# Side-chain replacements in an antibody Fv modelled against sporulation initiation phosphotransferase F

A helical arginine, with a lysine as its immediate neighbour, marks the site examined here on sporulation initiation phosphotransferase F from Myxococcales. The site also includes small and nonpolar helical residues and a nearby loop. All structures and binding effects are computed, and none is measured.

Target sequence: MKVLIADDEPRIAKSLARIIESYGYEPTLARDGLEAWELFAEDPQIWGLVITDIRMPKLDGVALVKRIRACGSDIRVVFISGHGEVPDVEGVAPAMFLAKPFRRAQLLDALNGI

Starting Fv: VH: EVQLVESGGGLVKPGGSLKLSCTASGFTFSDYNMSWVRQTPEKRLEWVAFIEYNGDYKYYPDTVKGRFTISRDNAENTLYLQMSSLKSEDTAIYYCARVKDDLFDYWGLGTTLTVSS VL: DIQMTQSPSSLSASLGGRVTITCKASQDLMNVLAWYQHKPGKGPRLLIHYANQLQPGIPSRFSGSGSGRDYSFSISNLEPEDVATYYCLQNVKTYSFGAGTKLELK

In silico complex, binder last:
Amino acid sequence: MKVLIADDEPRIAKSLARIIESYGYEPTLARDGLEAWELFAEDPQIWGLVITDIRMPKLDGVALVKRIRACGSDIRVVFISGHGEVPDVEGVAPAMFLAKPFRRAQLLDALNGI
Amino acid sequence: EVQLVESGGGLVKPGGSLKLSCTASGFTFSDYNMSWVRQTPEKRLEWVAFIEYNGDYKYYPDTVKGRFTISRDNAENTLYLQMSSLKSEDTAIYYCARVKDDLFDYWGLGTTLTVSS
Amino acid sequence: DIQMTQSPSSLSASLGGRVTITCKASQDLMNVLAWYQHKPGKGPRLLIHYANQLQPGIPSRFSGSGSGRDYSFSISNLEPEDVATYYCLQNVKTYSFGAGTKLELK
């Protein structure tokens, strides 16, 4: 399964990618929301999961997912949220949230609950 | 009630400088990206500048890059546009706009800049 | 970068009627397109986002449709308050507005 990971923090992106690879999936990293959108839009149907930070430069994670929903995709989404973030989630469902900092087991539980 | 109030417009000669201000109220200013958009005398709308909620990143079209600087003061709920090396084609009504979901969801009434010799 | 061709540049219609405005983009927008209303002396007002989704508080007589490069905006049951200039906006990459359509009533 191909997984798109959008996060502008290299340590978090690398950690997510390592966990995803260990689960047998194929991660692709994007450094900001606009890069993530461009990767998704090139071939929307190849992706099985999007993992995105909420706050990112150029296009934030909520705006990214709303674009994905606007083109008719119901792809599974996991938002990575910082401490105290309360995002406007209208129009992003189905989506799950994973608070930073997170452990491997928490990510795997979120993946299994989708 | 979301309100955005621009000020600082006026008449300036080519090559001059001017600083626009926009005071925000009715929302948590520091949660939102902000932008300047202008309407030319020909009634065209043109994006001019964009600043992220915390001020860390700023973006401009090539037409104003190097001449215009967007900034914000989150403690004062104020957005700024510093303009320099002004040209006649910069004559426009300048709107302050709030950004939500990468769109301009609320706009002010605008302030007019005229660049004329 | 992304060019927007909006037509017509102006139009005139009767109260209670229906009008349609079109925007054509130089590339696929994937439904990432908005419609704005602008009246003199006021700031533009966001009506529709993501091609066909009404902004909260906007009457249902406004509608949007389209996909790819071709998008349409319609107003049904025209009212006097609808006299305005209408703009499309692509926000896929940076921001590009259409040239605008001035709506007048006859």
């Amino acid at each position: 399964m191909k997984v798109l990971i959008a996060d502008d923090e290299p340590r978090i992106a690398k950690s997510l990618a390592r966990i995803i690879e260990s689960y047998g999936y194929e991660p692709t990293l994007a450094r900001d929301g606009l890069e993530a959108w461009e990767l998704f839009a090139e071939d929307p149907q190849i992706w099985g999961l999007v993992i995105t930070d909420i706050r990112m430069p150029k296009l934030d994670g909520v705006a990214l997912v709303k674009r994905i929903r606007a083109c008719g995709s119901d792809i599974r989404v996991v938002f990575i949220s910082g401490h105290g973030e309360v995002p406007d989630v209208e129009g992003v469902a189905p989506a799950m949230f994973l608070a930073k900092p997170f452990r491997r087991a928490q990510l795997l539980d979120a993946l299994n609950g989708i | 009630e979301v309100q955005l109030v621009e000020s600082g417009g006026g008449l300036v000669k080519p090559g001059g400088s001017l600083k626009l201000s926009c005071t925000a109220s009715g929302f948590t200013f520091s949660d939102y990206n902000m932008s300047w958009v202008r309407q030319t005398p020909e009634k065209r709308l043109e994006w001019v500048a964009f600043i992220e909620y915390n001020g860390d990143y700023k973006y401009y079209p090539d037409t104003v890059k190097g001449r215009f600087t967007i900034s914000r003061d989150n403690a004062e709920n104020t957005l700024y546009l510093q303009m320099s090396s002004l040209k006649s084609e910069d004559t426009a009504i300048y709107y302050c706009a709030r950004v939500k979901d990468d769109l301009f969801d609320y706009w002010g009434l605008g302030t007019t800049l005229t660049v004329s010799s | 970068d992304i060019q927007m061709t909006q037509s017509p540049s102006s139009l005139s219609a009767s109260l209670g009627g229906r009008v349609t405005i079109t925007c054509k983009a130089s590339q696929d927008l994937m439904n990432v397109l908005a419609w704005y209303q602008h009246k003199p002396g006021k700031g533009p007002r966001l009506l529709i986002h993501y091609a066909n989704q009404l902004q909260p508080g906007i009457p249902s007589r406004f509608s949007g449709s389209g996909s790819g490069r071709d998008y349409s905006f319609s107003i049904s049951n025209l009212e006097p308050e609808d006299v305005a200039t209408y703009y499309c906006l692509q926000n896929v990459k940076t921001y590009s507005f259409g040239a605008g359509t001035k709506l007048e009533l006859k």

Numbering runs sequentially along each chain. Each candidate is compared with the parent sequence, meaning the best design up to that point.

## 1. Heavy Lys100→Phe

The heavy Lys100→Phe variant is predicted to be a much worse binder than the parent sequence and is set aside. In CDR-H3, the lysine forms a salt bridge with target Asp88, whereas the phenylalanine variant yields no reliable model of the complex. Losing the charge pair may be responsible, as may the difficulty of fitting a rigid ring there.

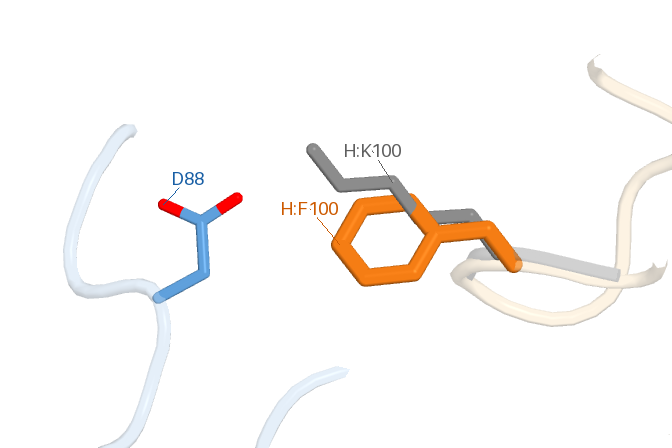
Heavy Lys100→Phe is shown near target Asp88, with the old side chain in gray, the new one in orange and the target in blue. Throughout, dashed lines are the polar contacts of just the one model drawn; only those that persist from model to model count as bonds in the text.

## 2. Light Gln53→Glu

For light Gln53→Glu, the predicted effect on binding is strongly unfavorable, and the parent sequence stands. The CDR-L2 glutamine only grazes target Ala70, and with glutamate the Fv cannot be placed with confidence. So faint a contact does not explain the result, although the added negative charge is a possible cause.

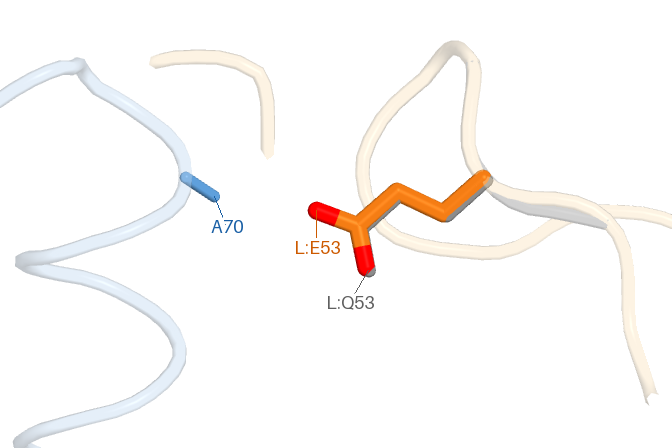
Light Gln53→Glu is shown beside target Ala70, with the variant superimposed on the parent's pose.

## 3. Heavy Tyr53→Phe

With heavy Tyr53→Phe, binding is expected to go down, so tyrosine stays. Either ring in this CDR-H2 position rests against target Arg55, a common arrangement for an aromatic group and an arginine. The hydroxyl may help through solvation or by tuning the ring, but the contacts do not show why it matters.

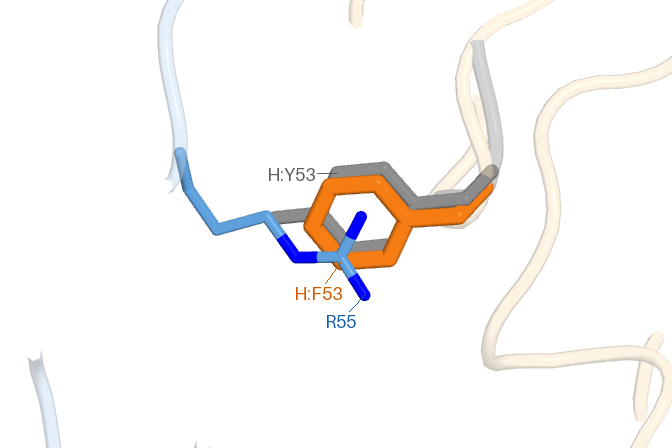
Heavy Tyr53→Phe is shown next to target Arg55.

## 4. Light Asn31→Ile

Applied to the parent sequence, light Asn31→Ile disfavors predicted binding and is not kept. The CDR-L1 asparagine hydrogen-bonds to the backbone of target Ala70, while isoleucine instead makes nonpolar contact with target Ala70 and Cys71. Elsewhere, heavy Tyr59 gains a hydrogen bond to the backbone of target Lys58. The additional contacts bring no net benefit, perhaps because isoleucine fits awkwardly against this part of the helix.

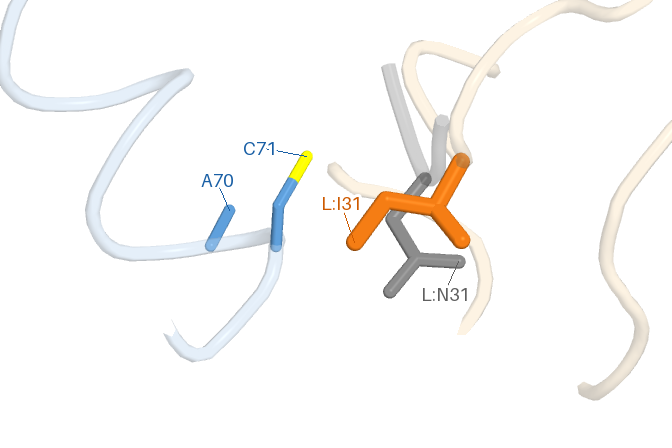
Light Asn31→Ile is shown with target Ala70 and Cys71.

## 5. Heavy Asp101→Val

Introducing heavy Asp101→Val gives looser modelled binding, and the candidate is dropped. The CDR-H3 aspartate lies against target Lys66 and forms a salt bridge with it. Valine touches target Ala63 instead, as does heavy Asp102 in this variant. Contact with a small alanine appears to be poor compensation for leaving the lysine without its acidic partner.

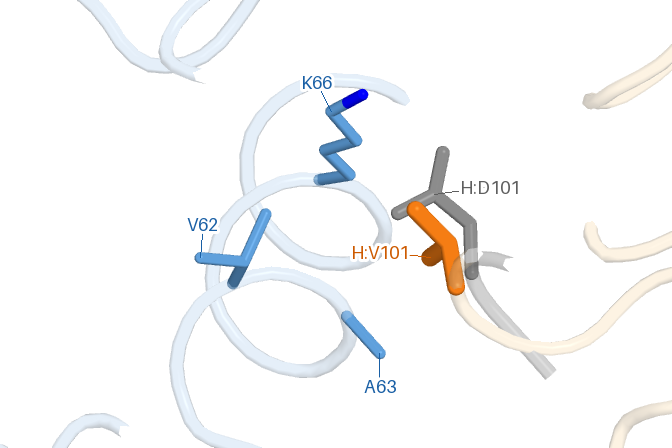
Heavy Asp101→Val is shown among target Val62, Ala63 and Lys66.

## 6. Heavy Tyr53→Asp

The heavy Tyr53→Asp variant looks like a far worse binder in the predictions and is discarded. Tyrosine covers part of target Arg55, and although aspartate could in principle pair with that arginine, no dependable pose emerges. Together with the milder loss for phenylalanine, this suggests that the position needs a broad ring, preferably with its hydroxyl, more than an opposite charge.

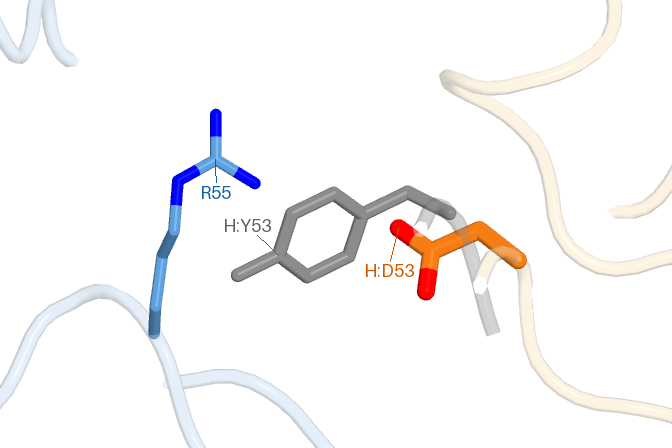
Heavy Tyr53→Asp is shown next to target Arg55.

## 7. Light Val92→Trp

The computed verdict on light Val92→Trp is strongly unfavorable, so valine remains. This CDR-L3 residue hydrogen-bonds to target Arg67 through its backbone, and the tryptophan variant has no well-defined bound arrangement. Tryptophan has the same backbone groups, so its bulk is the likelier problem and may keep the loop from approaching the arginine.

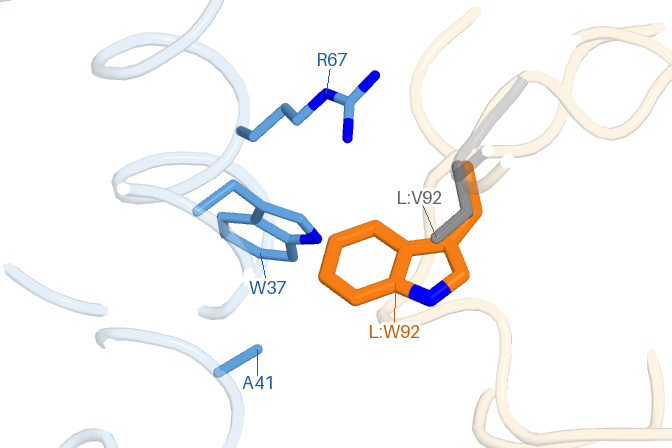
Light Val92→Trp is superimposed on the parent's pose, with target Trp37, Ala41 and Arg67 drawn.

## 8. Light Asn31→Val

If light Asn31→Val is applied, predicted binding goes up, and this candidate becomes the parent sequence. The hydrogen bond to the backbone of target Ala70 gives way to nonpolar contact with the same residue. Valine is a methylene smaller than isoleucine and does not reach target Cys71. Since isoleucine fares worse, a compact fit seems more relevant than hydrophobicity alone.

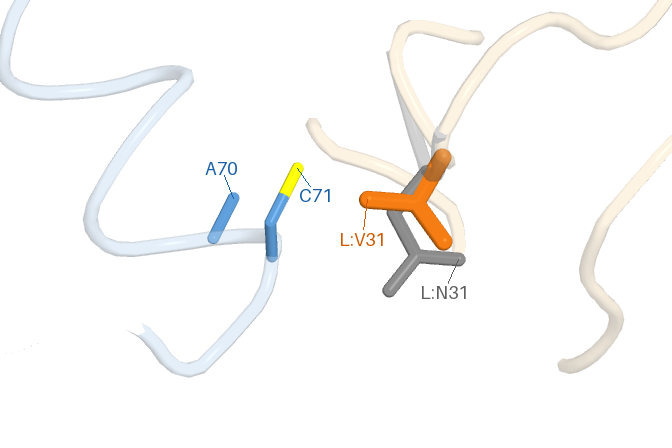
Light Asn31→Val is shown with target Ala70 and Cys71.

## 9. Heavy Tyr57→His

Heavy Tyr57→His favors binding in the model and is carried forward. Histidine preserves the CDR-H2 contact with target Pro57, so the smaller ring appears sufficient to cover the proline. Elsewhere, heavy Asp101 no longer sits close to the like charge of target Asp88. Relief of that repulsion may contribute, although the link to the replacement is indirect.

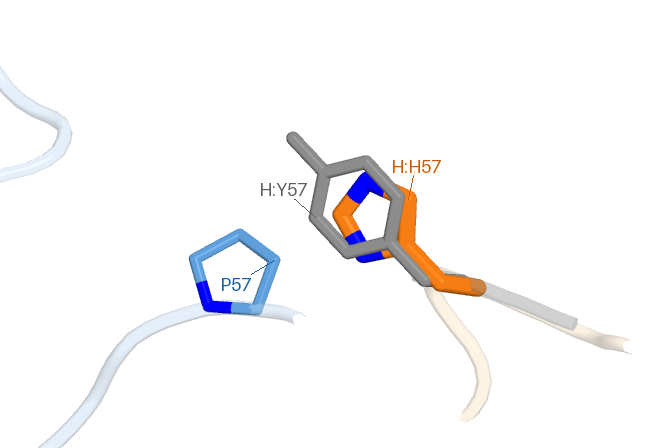
Heavy Tyr57→His is shown against target Pro57.

## 10. Heavy Val99→Ile

Introducing heavy Val99→Ile leaves predicted binding about steady, and the parent sequence is retained. Neither side chain at this CDR-H3 position makes lasting contact with the target, which is consistent with tolerance of a conservative change. Heavy Glu52 loses its hydrogen bond to the backbone of target Lys58 at no evident net cost.

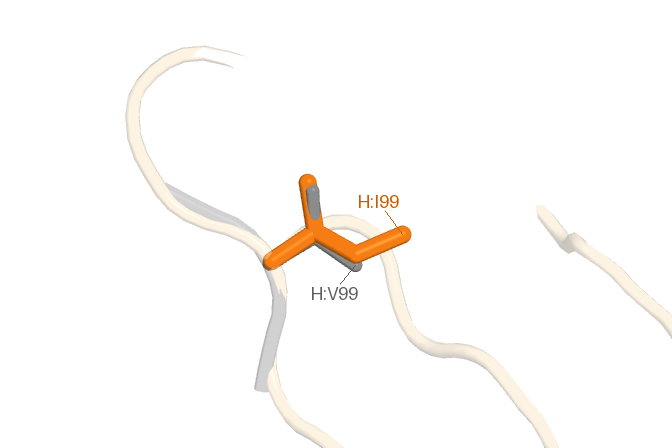
Heavy Val99→Ile is shown with no target residue near enough to draw.

## 11. Light Val31→Asn

The light Val31→Asn reversion is predicted to bind neither better nor worse than the parent sequence, so valine is kept. Asparagine restores the hydrogen bond to the backbone of target Ala70 in place of valine's nonpolar contact. The tie qualifies the earlier gain: valine's advantage may be modest or may depend on the background, which now includes heavy His57. Both compact residues appear acceptable.

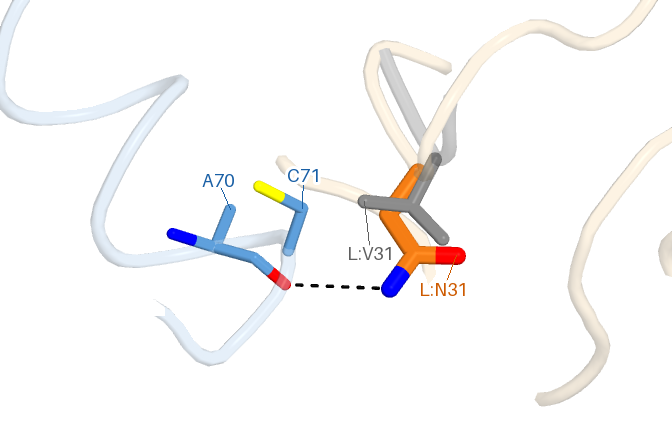
Light Val31→Asn is shown with target Ala70 and Cys71.

## 12. Heavy Glu52→Asp and light Asn52→Lys

For heavy Glu52→Asp with light Asn52→Lys, the computed binding verdict is favorable, and both enter the parent sequence. The CDR-H2 glutamate touches target Pro57 and hydrogen-bonds to the backbone of target Lys58, but the shorter aspartate maintains neither interaction. Light position 52, in CDR-L2, has no persistent target contact before or after. The contacts therefore do not account for the gain, and neither replacement can be credited alone.

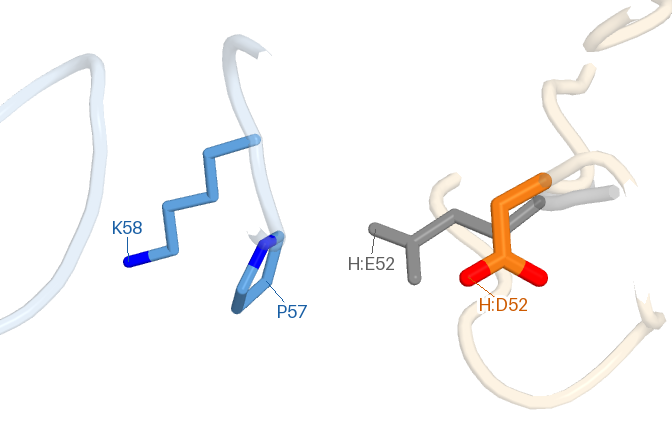
Heavy Glu52→Asp is shown near target Pro57 and Lys58.

## 13. Heavy Asp31→Gln and heavy Asp102→Gly

With heavy Asp31→Gln and heavy Asp102→Gly, binding is expected to fall sharply, and neither is adopted. In CDR-H1, glutamine keeps the backbone hydrogen bond to target Arg55. In CDR-H3, the aspartate lies against target Leu59 and forms a salt bridge with target Arg67, whereas glycine merely brushes target Leu59 and Ala63. Light Val32 gains contact with target Trp37. The missing salt bridge and added loop flexibility are plausible causes, but the replacements are not tested separately.

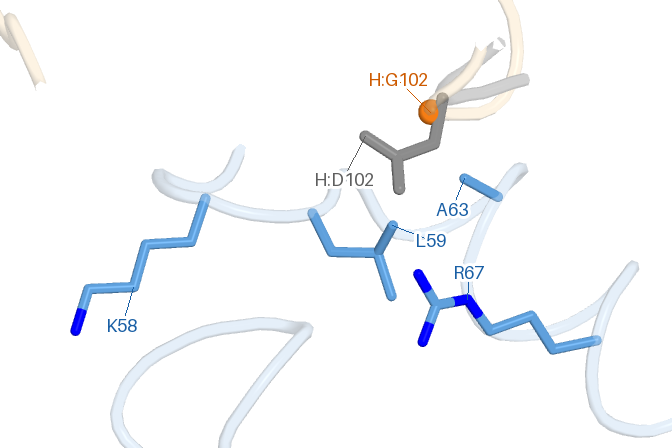
Heavy Asp102→Gly is shown with target Lys58, Leu59, Ala63 and Arg67.

## 14. Light Asn91→Thr

Light Asn91→Thr disfavors computed binding and is left out. The backbone hydrogen bond from this CDR-L3 position to target Arg67 survives, but light Lys93 loses contact with target Leu34. Threonine branches close to the backbone and may subtly reshape the loop, with consequences two residues away.

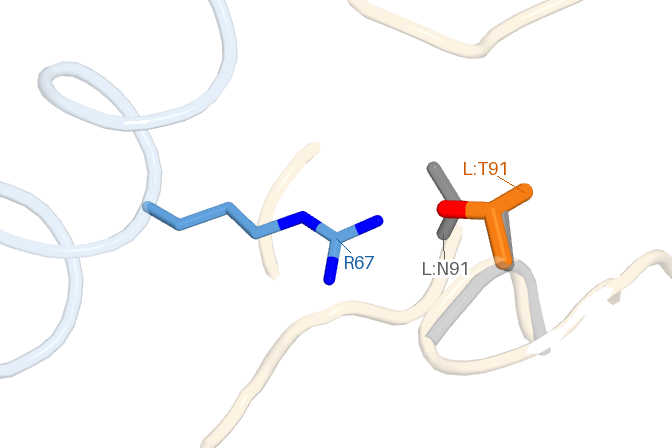
Light Asn91→Thr is shown beside target Arg67.

## 15. Heavy Tyr59→His and heavy Asp101→Thr

Introducing heavy Tyr59→His and heavy Asp101→Thr loosens predicted binding, leaving the parent sequence unchanged. In CDR-H2, histidine still rests on target Lys58 but lacks the tyrosine's hydrogen bond to that residue's backbone. Threonine, like valine before it, exchanges the salt bridge with target Lys66 for contact with target Ala63. The parallel supports a need for an acid at heavy position 101, although the histidine's share of the loss is unresolved.

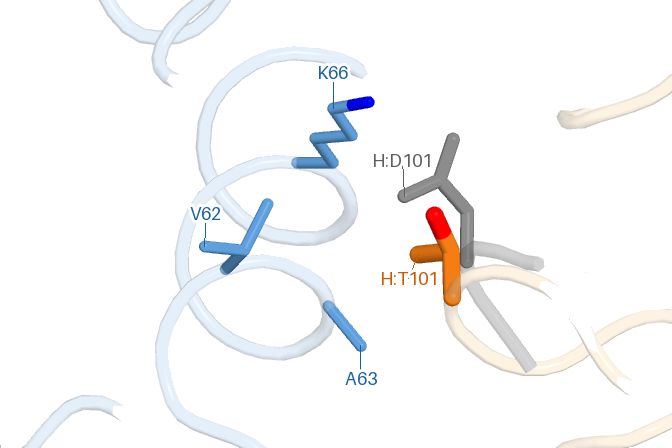
Heavy Asp101→Thr is shown among target Val62, Ala63 and Lys66.

## 16. Heavy Asp31→Lys and light Tyr50→Trp

The variant with heavy Asp31→Lys and light Tyr50→Trp is modelled as a much worse binder and is not retained. Lysine loses the backbone hydrogen bond to target Arg55 and scarcely reaches this like-charged residue. The CDR-L2 tyrosine spans target Lys66, Arg67 and Ala70, while tryptophan keeps the lysine and alanine but loses the arginine. Charge repulsion, a poorly fitting ring or both could explain the decline.

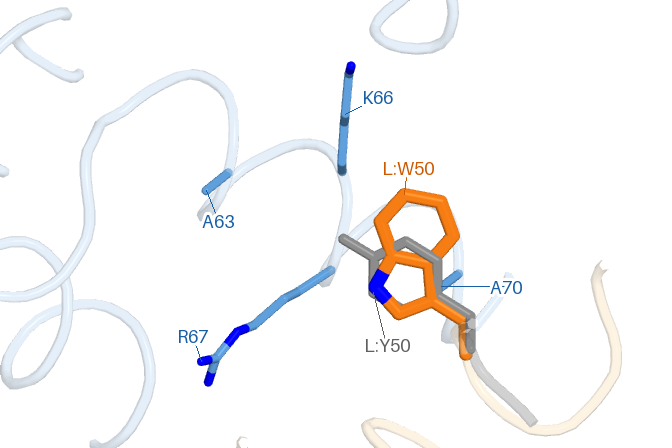
Light Tyr50→Trp is shown with target Ala63, Lys66, Arg67 and Ala70.

## The resulting design

The best design combines heavy Glu52→Asp and Tyr57→His with light Asn31→Val and Asn52→Lys. It is predicted to bind far better than the starting Fv, and its interface is modelled with confidence.

Final Fv: VH: EVQLVESGGGLVKPGGSLKLSCTASGFTFSDYNMSWVRQTPEKRLEWVAFIDYNGDHKYYPDTVKGRFTISRDNAENTLYLQMSSLKSEDTAIYYCARVKDDLFDYWGLGTTLTVSS VL: DIQMTQSPSSLSASLGGRVTITCKASQDLMVVLAWYQHKPGKGPRLLIHYAKQLQPGIPSRFSGSGSGRDYSFSISNLEPEDVATYYCLQNVKTYSFGAGTKLELK

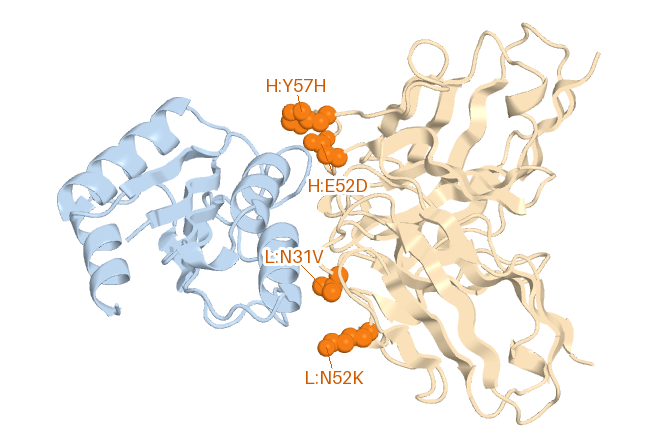
The final complex is shown with the target in pale blue, the Fv in pale orange and the side chains that differ from the start as orange spheres.

## What the target asks of a binder

The predictions favor acidic partners for the target's basic helix, with heavy Asp101 facing target Lys66 and heavy Asp102 facing target Arg67. That arginine also meets light Val32, light Tyr50 and the backbones of light Asn91 and Val92. Nearby, target Ala70 suits a compact valine or asparagine at light position 31. Light Met30 covers target Trp37, Ala41 and Cys71, and light Lys93 touches target Leu34, although neither is varied.

Along the target's loop, the models favor rings: heavy Tyr53 on Arg55, heavy His57 on Pro57 and heavy Tyr59 on Lys58. The backbone of heavy Asp31 also engages target Arg55. Heavy Lys100 is preferred to phenylalanine, even though its salt bridge is not among the final contacts.

The predictions argue against acids at heavy position 53 and light position 53, phenylalanine at heavy 53, isoleucine at light 31, threonine at light 91 and tryptophan at light 92. Removing either of the two interfacial CDR-H3 acids also looks unwise, as does pairing lysine at heavy 31 with tryptophan at light 50, though the evidence for heavy Asp102 comes only from a double replacement.